Reading a minibinder interface on dTDP-4-dehydrorhamnose 3,5-epimerase

A loop proline near the N-terminus, with its rigid, nonpolar ring, is the landmark of this site on dTDP-4-dehydrorhamnose 3,5-epimerase from Rhodobacterales. Nearby runs a strand whose backbone is available to pair with a 73-residue minibinder. All structures and outcomes here are computed predictions, and none has been measured.

Target sequence: MKISPLPIAGAYHIVPEKLGDNRGAFARLFCNERFAEQGLNIEWAQMNLSRSAQKGTLRGLHFQRPPFSEVKLVRAVTGKVFDVLVDLREGSKTYGAHCGVILDSDQLEALYIPQGCAHGFQTLTDDVELHYMHSAPYAPDHEGGIRFDDPTLSIRWPLGVTETSPRDRALPLFSDIKPITL

Starting binder: GEYRIVFGRNFSKKTSLRFEIYDDGEGEVSIFAKHRGKTREFILQNPTEEDVERVIKKVEKEVEEEVEEEERQ

The two are predicted to dock like this:
Amino acid sequence: MKISPLPIAGAYHIVPEKLGDNRGAFARLFCNERFAEQGLNIEWAQMNLSRSAQKGTLRGLHFQRPPFSEVKLVRAVTGKVFDVLVDLREGSKTYGAHCGVILDSDQLEALYIPQGCAHGFQTLTDDVELHYMHSAPYAPDHEGGIRFDDPTLSIRWPLGVTETSPRDRALPLFSDIKPITL
Amino acid sequence: GEYRIVFGRNFSKKTSLRFEIYDDGEGEVSIFAKHRGKTREFILQNPTEEDVERVIKKVEKEVEEEVEEEERQ
Repeated sequence: MKISPLPIAGAYHIVPEKLGDNRGAFARLFCNERFAEQGLNIEWAQMNLSRSAQKGTLRGLHFQRPPFSEVKLVRAVTGKVFDVLVDLREGSKTYGAHCGVILDSDQLEALYIPQGCAHGFQTLTDDVELHYMHSAPYAPDHEGGIRFDDPTLSIRWPLGVTETSPRDRALPLFSDIKPITL
Repeated sequence: GEYRIVFGRNFSKKTSLRFEIYDDGEGEVSIFAKHRGKTREFILQNPTEEDVERVIKKVEKEVEEEVEEEERQ
């Protein structure tokens, strides 16, 4: 398992070691010892799967505020996505910065997103499946979000947007977001 | 080619900095720093993660100093 830091502190790109022969492949997706060695979260409240049928589908940017702030581990299990985090942490040296990573299900790549960051993605293929691990339960009264096309963040999505939700189109601009105090 | 990692931040409403980072899996890491329509390229052989971070921080500091000087004028 290769755990590589990203330019936003506490965020990591995670690639499992695939072990295989002519019968198939095995990949360890989570190991509490390996995560603990790196100071990463080892307790998870929920695991979720999402499916997106259409290439160019965009979701986000979403976060939860304390006391329901969450770590997310987002993995491509079918297809390919451009996965993004935005640093919203009060006092962070990279406050308002974003990091985007291509997650390919062929390598079972994942993005580890620390508390106090927003998350979103754009699908790069049809029929994408993402697996999520969350350190906190879903808390709708503590949800927030930022417009995916926010001009301050200036995230360059790889494709034209083919599908979004009414909720995501109604999200506020980054300039209206209060920094997250953890 | 295709970039693996993108890192972007804004120093002001007029000034942004974007990094596109490639890792070929064979020991070469390429960093493209994009600022004001110009691209700087850094090619690192067998870098540590700290080596990559050092390049990013160096470019960030240079851009911060540019923005601060412009704001004084």

At the start, binder Arg4, Val6 and Gly8, on the first strand, make backbone hydrogen bonds with target Ile102, Gly100 and His98, respectively. The binder's helix lies against target Pro5 and Pro7. Each round mutates the current lead, initially this starting binder, and is judged against it.

1. Q: What does E2M+E49L do, with mutations in the first strand and the helix? A: The pair is predicted to destabilize the complex and is dropped. Binder Glu2 has no lasting target contact, while Glu49 rests against target Pro5. Both trade a charge for a nonpolar side chain, but the variant cannot be placed reliably, so its contacts offer no explanation.

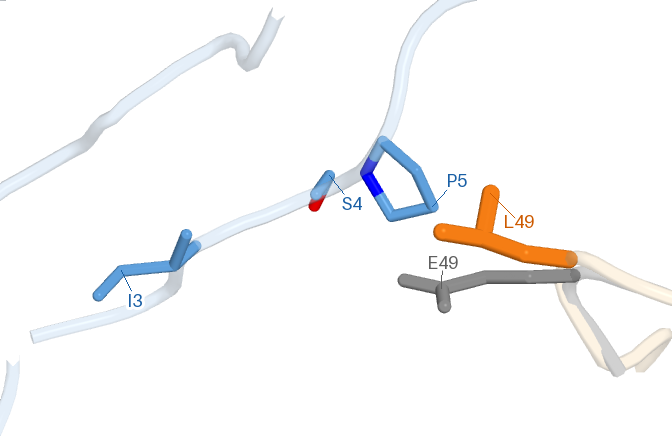
E49L overlaid on the earlier design's pose near target Ile3, Ser4 and Pro5, with the old side chain gray, the new one orange and target residues blue. These views use one predicted model apiece and draw its polar contacts as dashes; only those that persist from model to model count as bonds in the text.

2. Q: How does V6M fare in the middle of the first strand? A: It is predicted to destabilize the complex, so valine stays. Binder Val6 touches target Phe82 and pairs with the backbone of target Gly100; with methionine, the binding position becomes uncertain. A short, branched residue that favors strands probably fits here better than a long, flexible one.

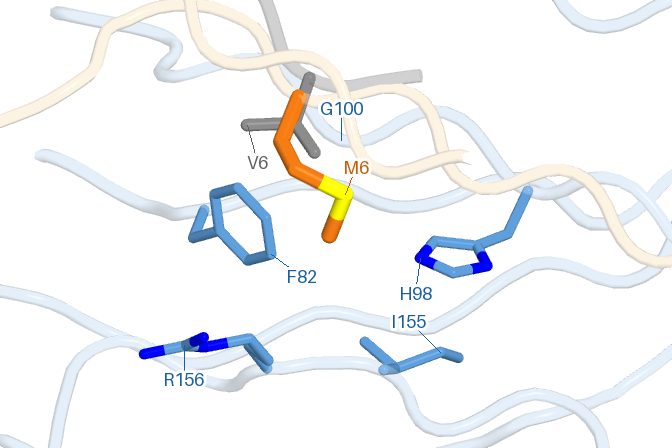
V6M with target Phe82, His98 and Gly100.

3. Q: What follows from E49A in the helix? A: This mutation is predicted to stabilize the complex and enters the current lead. Binder Ala49 meets target Pro5 just as glutamate does. Alanine may suit the spot because it favors helices and puts no charge beside the ring. Leucine is also uncharged, so small size may matter, although E2M clouds that comparison with round 1.

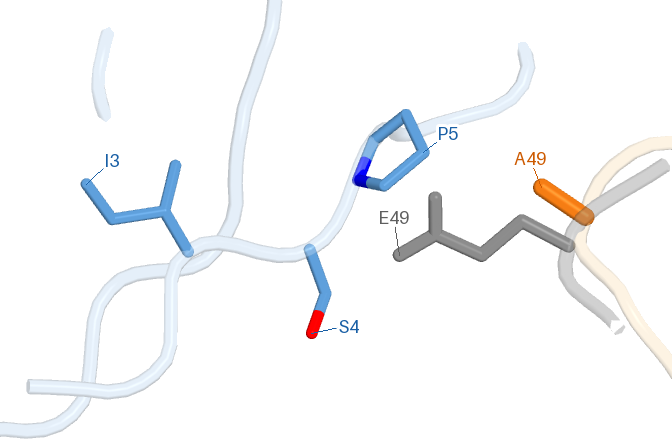
E49A with target Ile3, Ser4 and Pro5.

4. Q: What is the effect of F7L+R18E, on the first and second strands? A: Together they are predicted to destabilize the complex greatly, and neither is kept. Binder Phe7 nestles among target Pro7, Ile8 and Ala97, while binder Arg18 lies against the similarly charged target Arg156. Reversing that charge looks attractive, yet no dependable arrangement emerges. Losing the aromatic ring may be costly, but the two effects cannot be separated.

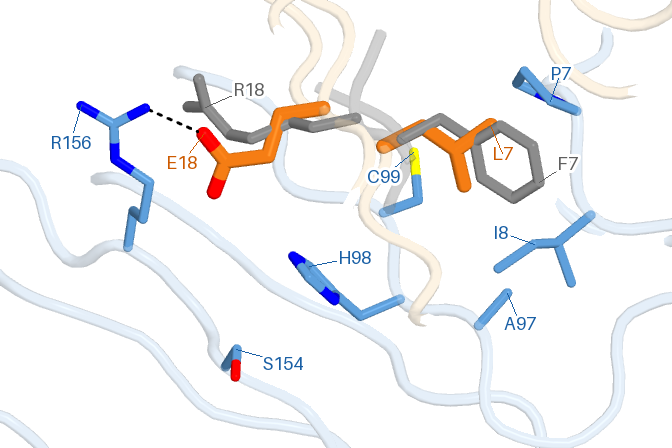
F7L+R18E with target Pro7, Ile8, Ala97 and Arg156.

5. Q: What happens when Y3F removes a hydroxyl from the first strand? A: The complex is predicted to be destabilized, and tyrosine remains. Binder Tyr3 contacts target His13. Phe3 keeps that contact and reaches target Val101, while binder Arg4 settles against target Ile102. These added contacts do not explain the outcome.

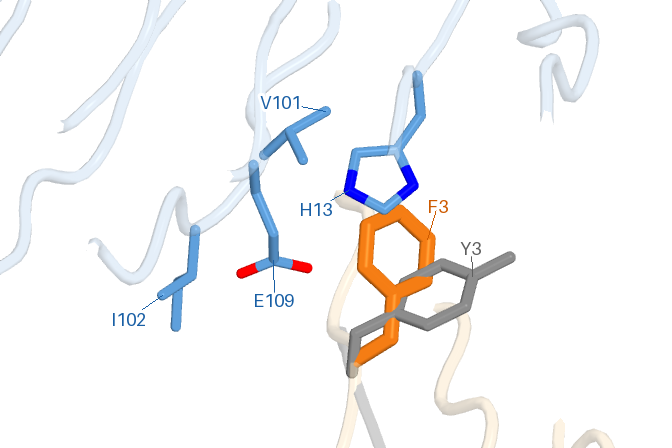
Y3F with target His13, Val101 and Ile102.

6. Q: How does R9E+R18I, replacing two strand arginines, compare? A: Strong destabilization is predicted, and the current lead stands. Binder Arg9 leans on target Ala97, and binder Arg18 on target Arg156. The variant has no trustworthy docked position. Lost side-chain contact or the shift toward negative charge could be responsible.

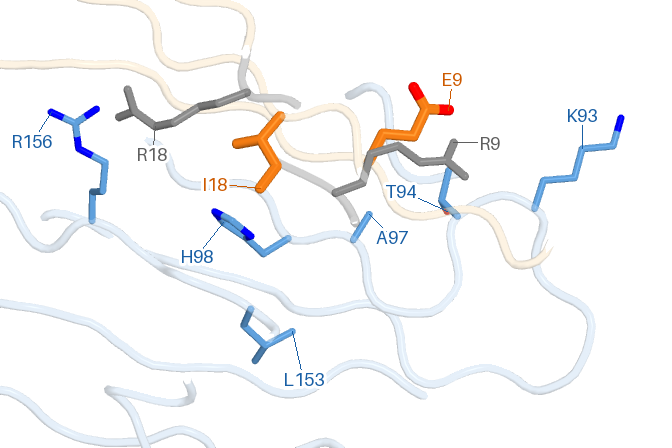
R9E+R18I with target Lys93, Ala97 and Arg156.

7. Q: What about R18I+E53T, in the second strand and the helix? A: Predicted stability is about unchanged, and the pair is not adopted. Binder Ile18 preserves the contact with target Arg156, and binder Arg4 gains one with target Ile102. Neither glutamate nor threonine at binder position 53 steadily engages the target. Since R18I is tolerated here, R9E becomes the likelier cause of the loss in round 6.

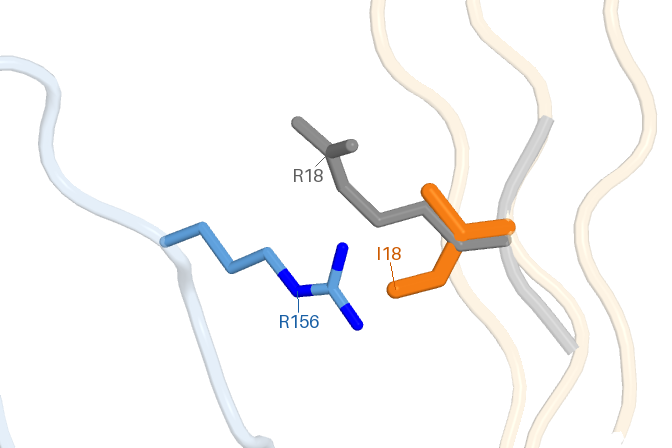
R18I with target Arg156.

8. Q: What does H35I do on the third strand? A: It is predicted to leave the complex about as stable as before, so histidine is retained. Neither binder His35 nor Ile35 makes a persistent target contact, which plausibly explains why the change in polarity matters little.

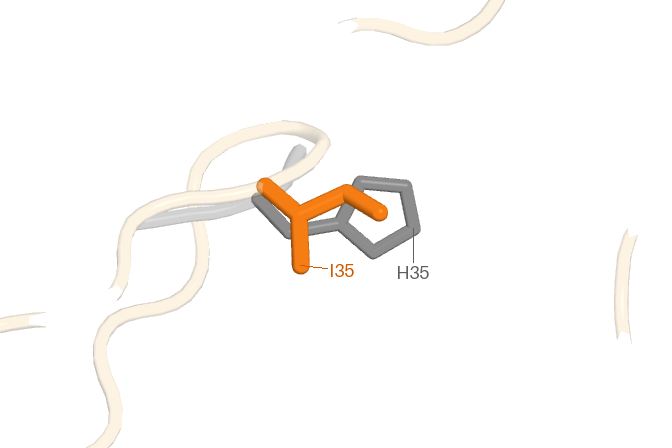
H35I, with no target residue near enough to draw.

9. Q: How does the complex respond to G8S+R18F, on the first and second strands? A: The combination is predicted to destabilize it severely and is set aside. Binder Gly8 pairs with the backbone of target His98, and binder Arg18 adjoins target Arg156. The variant's placement is unresolved. Serine might crowd the paired strands, or phenylalanine might fit poorly; this round cannot say which.

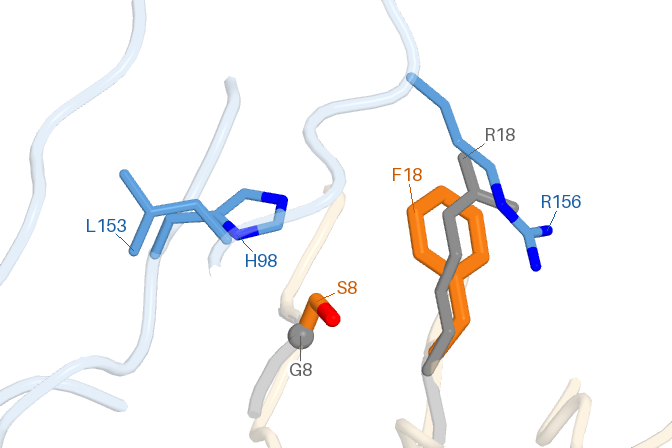
G8S+R18F with target His98, Leu153 and Arg156.

10. Q: What comes of enlarging a first-strand ring with F7W? A: Tryptophan is predicted to destabilize the complex greatly and is not kept. Binder Phe7 fits between target Pro7, Ile8 and Ala97, whereas the Trp7 variant finds no convincing position. Its fused rings are probably too bulky for that space.

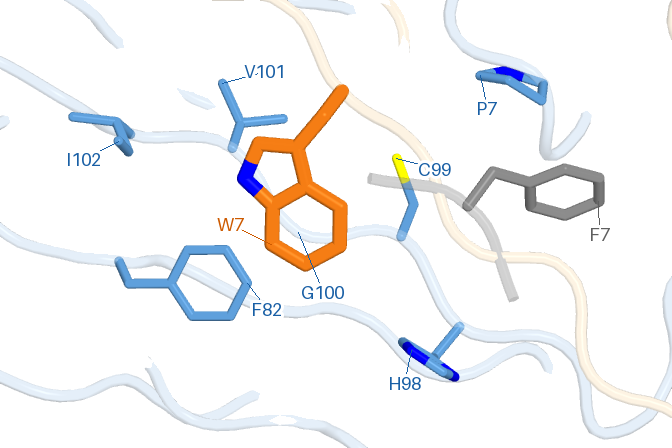
F7W overlaid on the earlier design's pose, with target Pro7, Phe82 and Cys99.

11. Q: What does F7Y+K57R bring to the first strand and the helix? A: The pair is predicted to stabilize the complex greatly, and both join the current lead. Binder Tyr7 retains phenylalanine's contacts with target Pro7, Ile8 and Ala97. Binder Arg57 donates a hydrogen bond to the backbone of target Pro7, where Lys57 has no steady partner. Arginine's longer reach may help secure the loop, though neither mutation is tested alone.

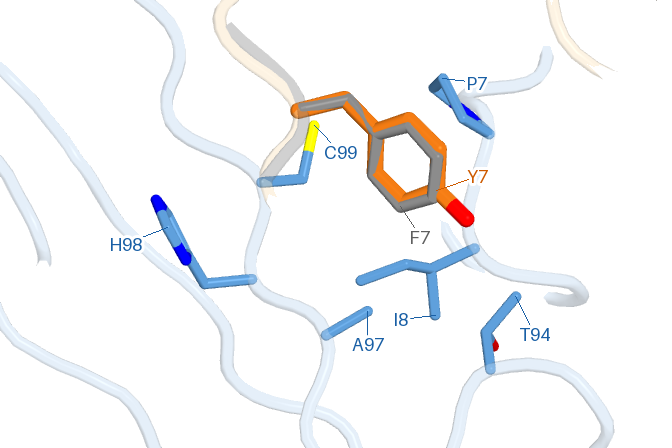
F7Y with target Pro7, Ile8, Thr94 and Ala97.

12. Q: What is the result of N10A, further along the first strand? A: A large destabilization is predicted, so asparagine stays. Binder Asn10 hydrogen-bonds to the backbone of target Thr152. Ala10 still touches that residue, but a methyl group cannot replace the amide's bond, suggesting that this position serves as a polar anchor.

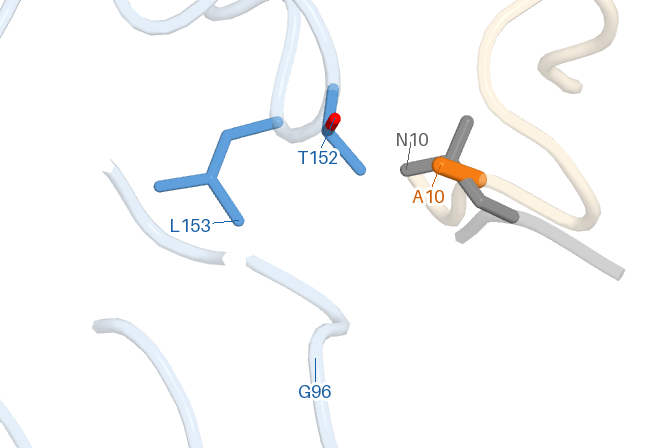
N10A with target Gly96, Thr152 and Leu153.

13. Q: How do the first-strand neighbors Y7F+G8S behave together? A: They are predicted to destabilize the complex and are discarded. Binder Phe7 touches the same target residues as Tyr7. Binder Ser8 keeps the backbone bond to target His98 and also presses against that residue. Crowding by serine would fit round 9 too, but the missing tyrosine hydroxyl could also contribute.

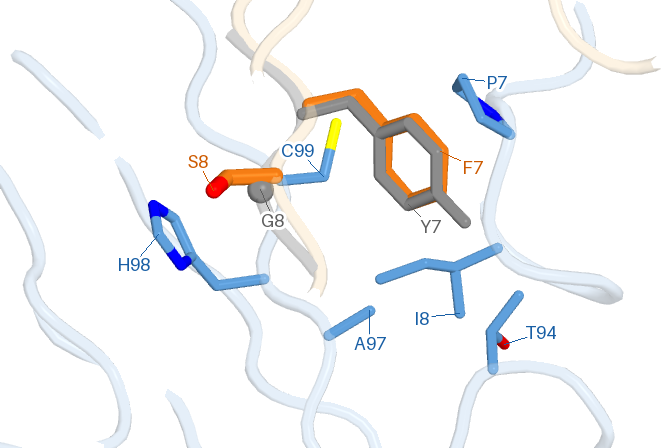
Y7F+G8S with target Pro7, Ile8, Ala97 and His98.

14. Q: What does E53L do in the helix? A: Leucine is predicted to stabilize the complex and is carried forward. Unlike the unengaged Glu53, binder Leu53 covers target Pro5, Leu6 and Pro7. It likely matches this nonpolar stretch, which the shorter threonine of round 7 does not steadily reach. Elsewhere, binder Arg4 gains a salt bridge to target Glu109, and binder Ala49 meets target Ser4. Against that, binder Lys34 nears the positive target Arg156, and binder Tyr7 and Ile56 lose touch with target Ala97 and Pro7, respectively.

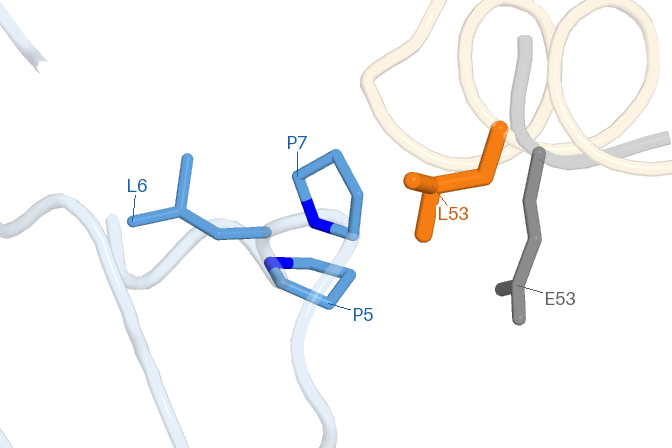
E53L with target Pro5, Leu6 and Pro7.

15. Q: How does Y3L+S16F fare on the first and second strands? A: The complex is predicted to be stabilized, and both mutations are kept. Binder Tyr3 by now lies against target Phe82 and Ile102, whereas Leu3 only grazes the latter. Binder Ser16 lacks a steady contact, but Phe16 reaches target Ser154. New hydrogen bonds link binder Arg18 to that serine's backbone and side chain, and binder Arg4 to the backbone of target Ile102. These gains may outweigh the reduced contact at position 3, but the credit cannot be divided.

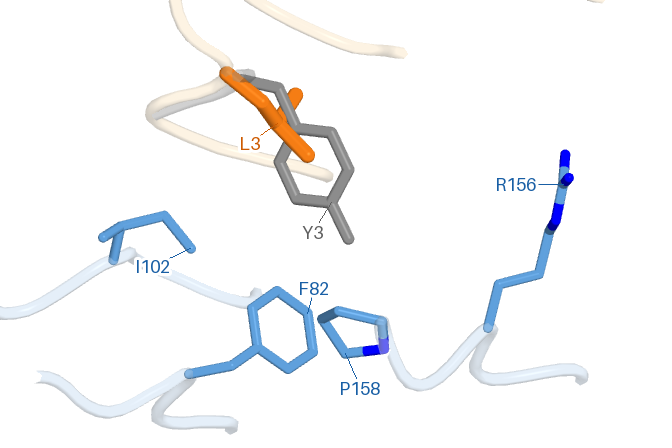
Y3L with target Phe82 and Ile102.

The best design overall carries Y3L+F7Y+S16F+E49A+E53L+K57R. Its interface is modelled with confidence, and its complex is predicted to be far more stable than the starting one.

Final binder: GELRIVYGRNFSKKTFLRFEIYDDGEGEVSIFAKHRGKTREFILQNPTAEDVLRVIRKVEKEVEEEVEEEERQ

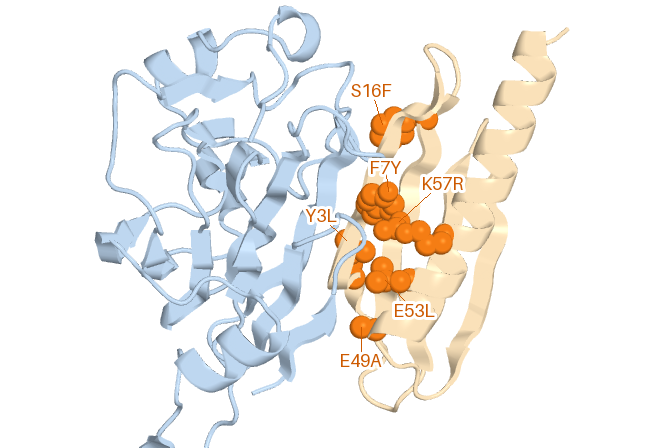
The whole final complex, with the target pale blue, the binder pale orange and side chains that differ from the start as orange spheres.

The predictions favor a binder whose first strand pairs with target His98, Gly100 and Ile102. Along that strand, they favor compact Val6, a single aromatic ring at position 7 (tyrosine in the best design) and the amide of Asn10 at the backbone of target Thr152. Binder Gly8 and Arg9 also seem worth keeping, although the evidence comes from paired mutations. At the margins, binder Arg4 complements target Glu109, and binder Phe16 and Arg18 engage target Ser154.

On the helix, the preference is for small Ala49, nonpolar Leu53 and hydrogen-bonding Arg57 along target Ser4 through Pro7, with Arg57 introduced only alongside Tyr7. The predictions argue against methionine at binder position 6, tryptophan at 7, alanine at 10 and phenylalanine at 3, and more tentatively against serine at 8 or a negative charge at 9.